# Binder mutations at the interface with a DUF4102 domain-containing protein

The target was a DUF4102 domain-containing protein from Gemmatimonadota.

Target sequence: MIHHKEGDTVKRPRTLSAAFVRTVNRPGVYGDGRGGRGLSLRVHRTRDGRITKTWRQRVRIEGRLTSIGLGPYPEVTLAEARQKALDNSRGVLLGQDPRGRGIPTFAEAAERTIKLHRESWKAGSPLPEQWESTFRLHAAPLLDKRVDRIESADVLACLAPIWNSKPAAARKAQHRITAVFRWCSSRRWAWI

Starting minibinder sequence: SEEEFEEALGVLVMEAARKLFPNYTPEGADLEKQKDGTYDADVYLRHKKTGKEVTKVLTVDPNQ

Here is the predicted structure of the unmutated complex.
């Protein structure tokens, strides 16, 4: 049961709440207050009117104020963003730089992409093994490379040997490799 | 989890606010749990014609 109280005017709290993060639809940057360690939620409206929400953290690294992406909401929850911010701040106090340590290899990103898709696949599905086989067979040169160091030419080189001879396999490989990069793009801030 | 519950409750508050305040556009809500288990919801609103920003408080009883 929901009731209105007449005439109340309340300033928004300086800290974030789970309800606010879920419901806010006004573009802006919304901080998590003094104890948030530089954590903020960036709310952006796309040209087609959708609202996107991403986590950022401003921390001082080697004397410079630096902005680090912590990933998108809702994939990264408020609680997870707070934990990531805490971990980064503690690492910086110990002389670590959080910007580079979280960037995965293609193999690591592929594993996480499969795990995410597994939630939509039926139990006992052969798809996880088929995706793993595709990467092992057709993306081998990418596996140990950091995803930020892989270029379009590297992907084309993986697909070219099979593009004409095995077109169905080539299109599956292209689709699955693209899915890994889409996942990396959406979560880039969570690893930087 | 309490976080997921509060997220869901916030969505219901926004739906209620769209009905209760038709001249305003709701832009977000904060919830604060009270001693008696109810929630006070601060709803942030913008007037559709003037752009005036106001906050309205709704009381939410999750057990009713």
């Amino acid at each position: 049961m929901i009731h209105h109280k007449e005439g109340d005017t309340v300033k928004r709290p300086r800290t974030l709440s789970a309800a606010f993060v879920r419901t806010v639809n006004r573009p802006g940057v919304y901080g998590d207050g003094r104890g948030g360690r530089g954590l903020s939620l960036r709310v952006h409206r796309t040209r087609d009117g959708r609202i996107t929400k991403t986590w950022r953290q401003r921390v001082r690294i080697e004397g410079r104020l630096t902005s680090i992406g912590l990933g998108p909401y809702p994939e990264v929850t408020l609680a997870e963003a707070r934990q990531k911010a805490l971990d980064n701040s503690r690492g910086v106090l110990l002389g670590q730089d959080p910007r580079g340590r979280g960037i995965p290899t293609f193999a690591e990103a592929a594993e996480r992409t499969i795990k995410l898709h597994r939630e939509s696949w039926k139990a006992g599905s052969p798809l996880p093994e088929q995706w793993e086989s595709t990467f092992r067979l057709h993306a081998a040169p990418l596996l140990d490379k950091r995803v930020d160091r892989i270029e379009s030419a590297d992907v084309l080189a993986c697909l070219a040997p099979i593009w004409n001879s095995k077109p169905a396999a080539a299109r599956k490989a292209q689709h699955r490799i693209t899915a890994v990069f889409r996942w990396c793009s959406s979560r880039r801030w969570a690893w930087i | 989890s309490e976080e997921e519950f509060e997220e869901a409750l916030g969505v219901l508050v926004m739906e209620a606010a769209r009905k209760l305040f038709p001249n305003y556009t709701p832009e977000g809500a904060d919830l604060e749990k009270q001693k008696d288990g109810t929630y006070d919801a601060d709803v942030y609103l913008r007037h559709k014609k003037t752009g005036k920003e106001v906050t309205k408080v709704l009381t939410v009883d999750p057990n009713q």

All structures here were computed, not measured, so every effect on binding is a prediction.

## Trial 1: L58N

The predicted verdict on L58N was strongly destabilizing for binding, and the starting design was kept. Binder L58, in the third strand, had rested against target I2 and H4. The variant could not be placed reliably on the target, suggesting that polar asparagine was a poor substitute for leucine beside these residues.

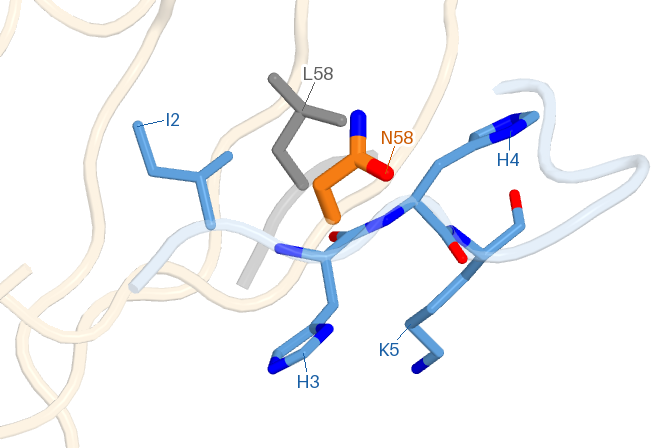
L58N laid onto the earlier pose near target I2 and H4, with the old side chain gray, the new one orange and target residues blue. These views use one predicted model apiece and draw its polar contacts as dashes; the text counts only contacts that most of the models share.

## Trial 2: A29M

Following A29M, predicted binding was enhanced, and the variant became the best design so far. Binder A29, in the first strand, had hydrogen-bonded through its backbone to target F20 and T23. Methionine kept those bonds and added side-chain contact with target A19 and T23, while binder V57 settled against target K5. The extra buried surface probably helped.

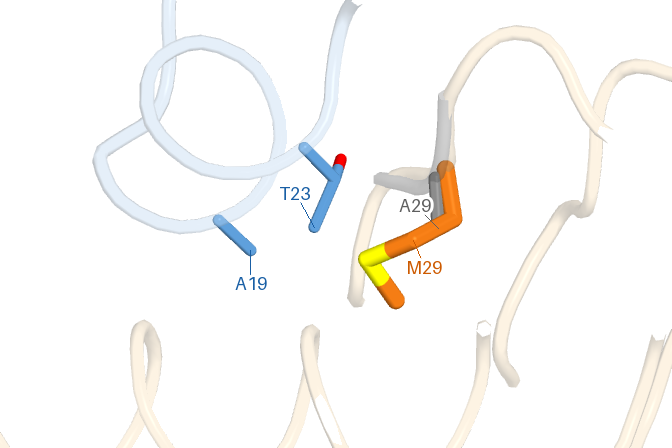
A29M beside target A19 and T23.

## Trial 3: E3D and D61E

Together, E3D and D61E improved predicted binding, and both were carried forward. Binder position 3, in the helix, still touched target A18, and loop position 61 kept its backbone bond to target M1. Both mutations preserved negative charge, and the contacts did not explain the gain.

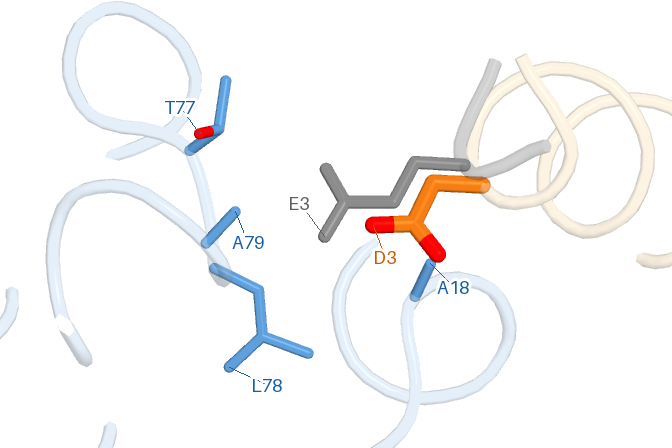
E3D near target A18 and A79.

## Trial 4: D3E, D30H and T59R

The combination of D3E, D30H and T59R was computed to be destabilizing for binding and was dropped. Binder E3 still touched target A18, and binder H30 kept the aspartate's hydrogen bond to target S17 while reaching P13. In the third strand, binder R59 retained the backbone bond to target H3 but brought a positive charge close to target K5. Repulsion was a plausible cause, though T59R was not tested alone.

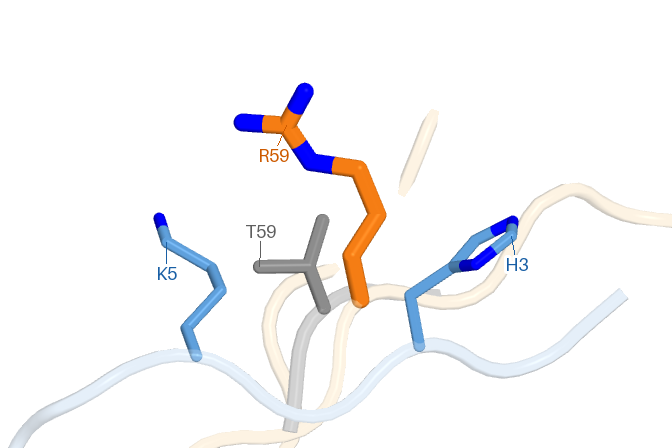
T59R beside target H3 and K5.

## Trial 5: D3G, L12Y and E61I

After D3G, L12Y and E61I, predicted binding fell sharply, and the set was discarded. Binder D3 had touched target A18, L12 had grazed target I2, and E61 had paired with the backbone of target M1. The variant had no dependable pose. Glycine can loosen a helix and tyrosine needs more room than leucine, but no single mutation could be blamed.

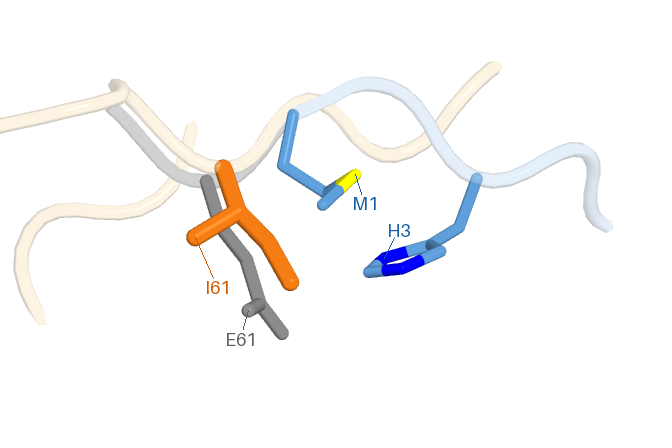
E61I laid onto the earlier pose near target M1 and H3.

## Trial 6: E61K

Relative to the best design so far, E61K did essentially nothing to predicted binding and was not kept. Binder K61 preserved the backbone bond to target M1 and leaned against H3, while binder T55 gained a hydrogen bond to the backbone of target K11. Tolerance of a charge reversal suggested that position 61 did not depend on being acidic.

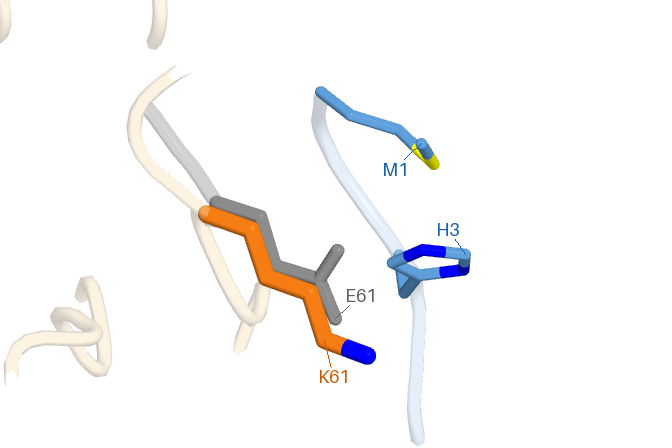
E61K beside target M1 and H3.

## Trial 7: V11I

V11I was predicted to be neutral for binding and was set aside. At this binder helix position, valine and isoleucine both lay against target R22. Arginine's long stem can accommodate nonpolar neighbors, but the extra carbon found no new partner.

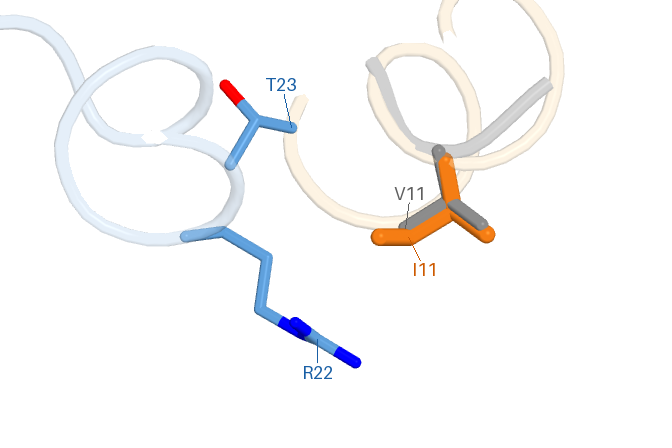
V11I near target R22 and T23.

## Trial 8: E7R, Y44N and R46A

With E7R, Y44N and R46A, predicted binding was greatly reduced, and none was retained. Binder E7 had contacted target A18 and R22, Y44 in the second strand had nestled among target R12, P13 and F20, and R46 had sat near the like-charged target R26. No convincing complex emerged. Any relief from removing R46 may have been outweighed by losing the aromatic ring or putting arginine beside target R22.

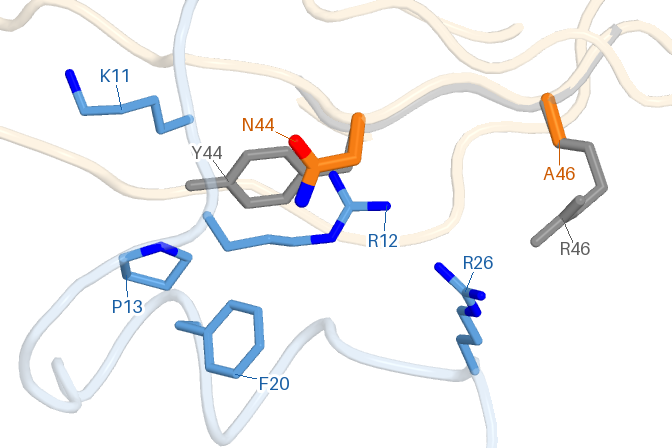
Y44N and R46A laid onto the earlier pose near target R12, P13, F20 and R26.

## Trial 9: L12Q, D30T and T55V

L12Q, D30T and T55V together weakened predicted binding and were rejected. Binder position 12 still only brushed target I2. Binder T30 touched target P13 and F20 but lost the hydrogen bond to S17. Binder T55, in the third strand, had lain against target V10 and bonded to its backbone, whereas valine, lacking the hydroxyl, merely skimmed target G7 through V10. Either lost bond could have contributed.

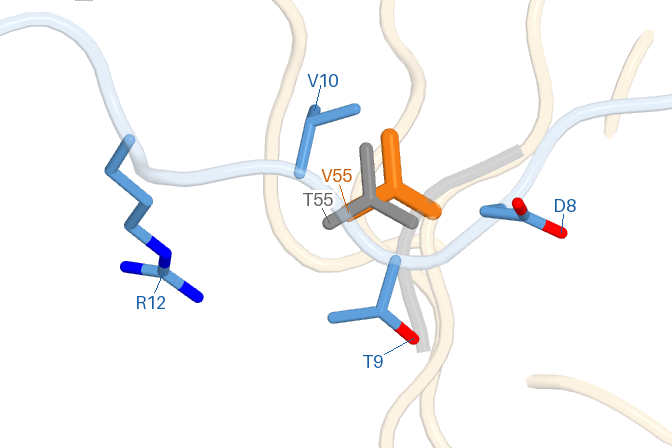
T55V near target D8, T9 and V10.

## Trial 10: G10S, E27D and D30E

The computed verdict on G10S, E27D and D30E was strongly destabilizing, so the best design so far stood. Binder G10, in the helix, had lightly touched target T23. In the first strand, E27 had paired with the backbone of target N25 and rested on R26, and D30 had bonded to target S17. The variant's placement was uncertain, leaving open whether crowding from serine or the altered reach of the acids mattered.

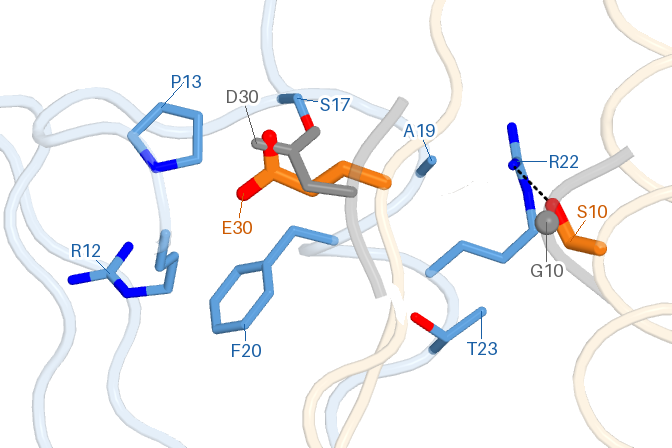
D30E and G10S near target P13, S17, F20 and T23.

## Trial 11: V11I, M29A and D30H

Following V11I, M29A and D30H, predicted binding was enhanced, and this became the best design so far. Binder I11 stayed against target R22. Binder A29 gave up methionine's side-chain contacts but had backbone bonds to target F20 and T23. Binder H30 kept the bond to target S17, added one to the T15 backbone, and fitted against P13, S17 and F20. Binder E6, in the helix, also gained hydrogen bonds to the backbone of target A18 and A19.

Histidine's flat, hydrogen-bonding ring seemed suited to this partly polar patch. However, D30H had also appeared in the weaker variant of trial 4, and V11I alone had been neutral, so the credit belonged to the combination.

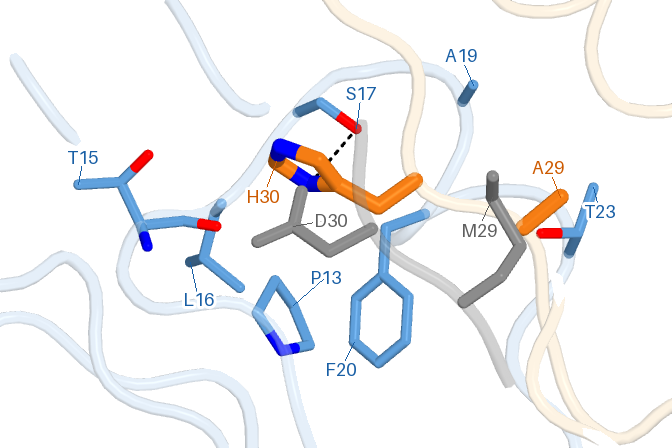
D30H and M29A among target P13, T15, S17, A19, F20 and T23.

## Trial 12: D3E

D3E made essentially no difference to predicted binding, and D3 stayed. The longer binder glutamate kept contact with target A18 and reached A79, bonding to its backbone. That bond brought no clear benefit, perhaps because water could satisfy the same groups.

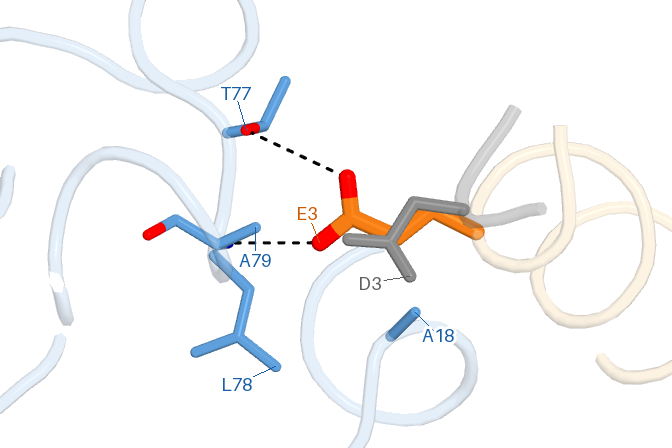
D3E near target A18 and A79.

## Trial 13: E27M

E27M was computed to be neutral for binding and was not adopted. Like glutamate, binder M27 paired with the backbone of target N25 and lay along R26. This suggested that backbone pairing and a long side chain mattered more here than negative charge.

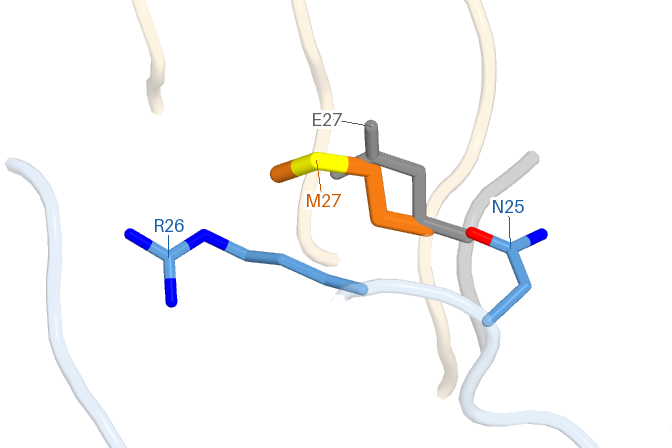
E27M beside target N25 and R26.

## Trial 14: E7A, L31E and K56M

After E7A, L31E and K56M, predicted binding dropped steeply, and all were discarded. Binder E7 had touched target A18 and R22 and bonded to Y73. Binder L31, in the first strand, had covered target A19, and K56, in the third, had bonded to target H4. No trustworthy pose remained. Removing hydrogen-bonding groups and placing a charge against alanine were both plausible costs.

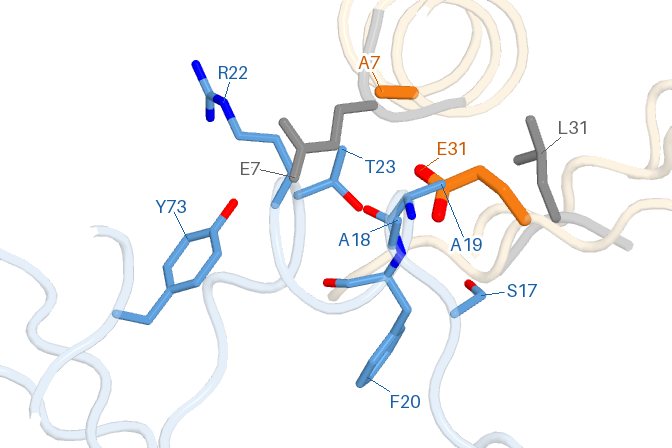
E7A and L31E laid onto the earlier pose near target A18, A19, R22 and Y73.

## Trial 15: P26Q, Y44N and R46Y

P26Q, Y44N and R46Y cut predicted binding severely and were not carried forward. Binder P26 had made a backbone bond to target N25, Y44 had spanned target K11, R12, P13 and F20, and R46 had neighbored target R26. The complex could not be modeled with confidence. Y44N recurred from trial 8, hinting that the ring mattered, although losing proline's rigidity might also have hurt.

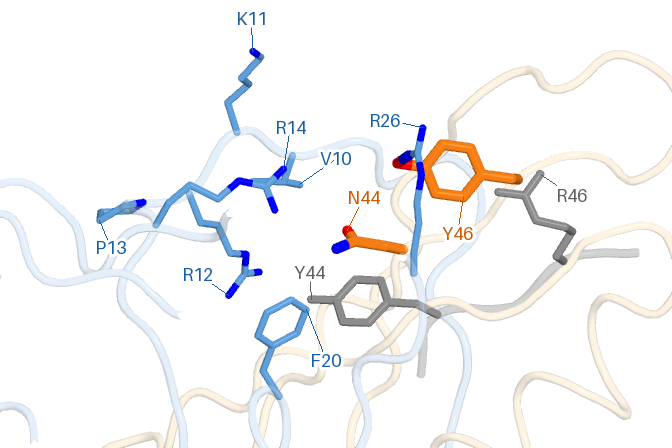
Y44N and R46Y near target K11, R12, P13, F20 and R26.

## Trial 16: E6K and E7D

The pair E6K and E7D was predicted to be strongly destabilizing for binding and was rejected. Binder E6 had bonded to the backbone of target A18 and A19, and E7 to target Y73. The variant found no well-defined pose. Lysine cannot accept hydrogen bonds as glutamate does, and aspartate may have been too short to reach the tyrosine.

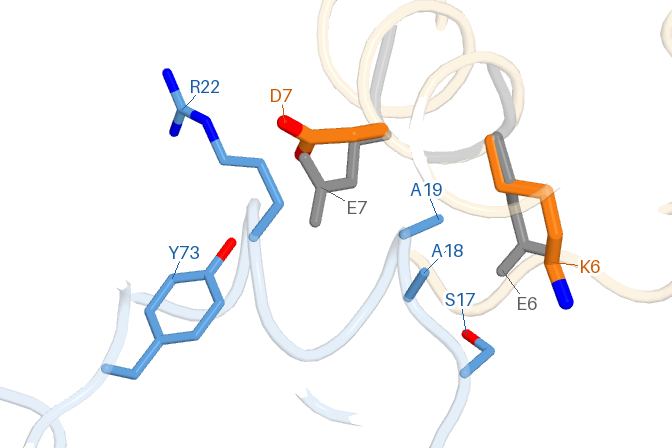
E7D and E6K laid onto the earlier pose near target A18, A19, R22 and Y73.

## Trial 17: M14W and E27K

Following M14W and E27K, predicted binding was far weaker, and neither was kept. Binder M14, in the helix, had rested on target T23, and E27 on target R26. No reliable arrangement was found. Tryptophan may have been too bulky, or lysine may have repelled target R26 in a way that uncharged methionine had not in trial 13.

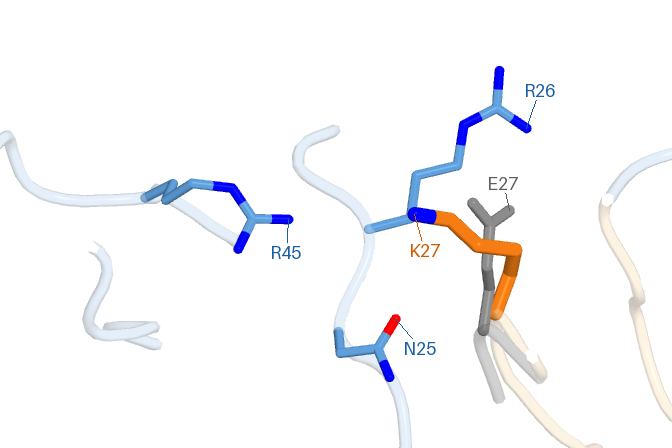
E27K laid onto the earlier pose near target N25 and R26.

## Trial 18: E6L, A29L and Y44E

E6L, A29L and Y44E greatly reduced predicted binding and were dropped. The binder moved to a different pose. Binder position 6 left target A18 and A19 for R42, position 29 traded target F20 and T23 for G31 and R58, and position 44 left the patch around target P13 for R34. Losing the glutamate's hydrogen bonds and the tyrosine's ring may have undermined the original site.

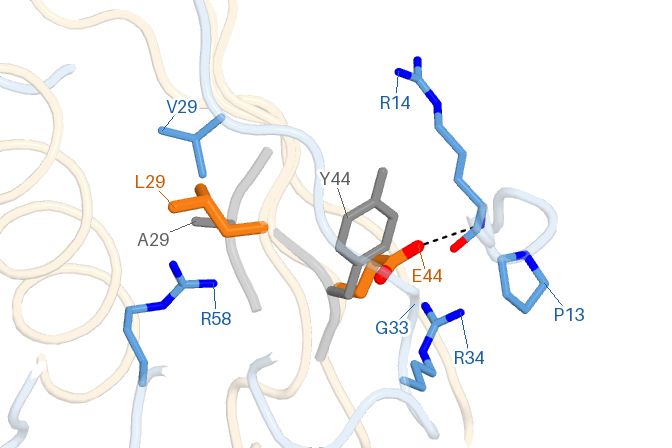
Y44E and A29L, with the old binder laid onto the new pose, near target P13, R34 and R58.

## The best design and what the target favored

The best design came from trial 11. It carried E3D, V11I, D30H and D61E, had a confidently modeled interface, and was predicted to bind far better than the starting design.

Final sequence: SEDEFEEALGILVMEAARKLFPNYTPEGAHLEKQKDGTYDADVYLRHKKTGKEVTKVLTVEPNQ

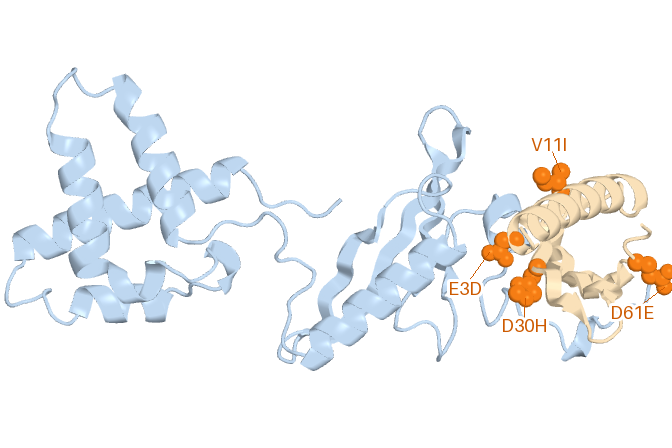
The final complex, with the target pale blue, the binder pale orange and side chains that differ from the start as orange spheres.

The predictions favored a binder whose first strand paired through E27 and A29 with the backbone of target N25 and F20. Position 29 accommodated alanine or methionine, and position 27 glutamate or methionine. Leucine at binder position 58, against target I2, had the clearest support from a single mutation.

Evidence from combined mutations favored binder H30 and aromatic Y44 around target P13 and F20, nonpolar M14 and L31 against target T23 and A19, and glutamates at binder positions 6 and 7 to reach the target's A18 and A19 backbone and Y73. Binder positions 3, 11 and 61 tolerated either acid, valine or isoleucine, and glutamate or lysine, respectively.

The predictions argued against asparagine at binder position 58 and, less directly, against removing the ring at 44, shortening the glutamate at 7, or adding positive charge near target K5, R22 and R26.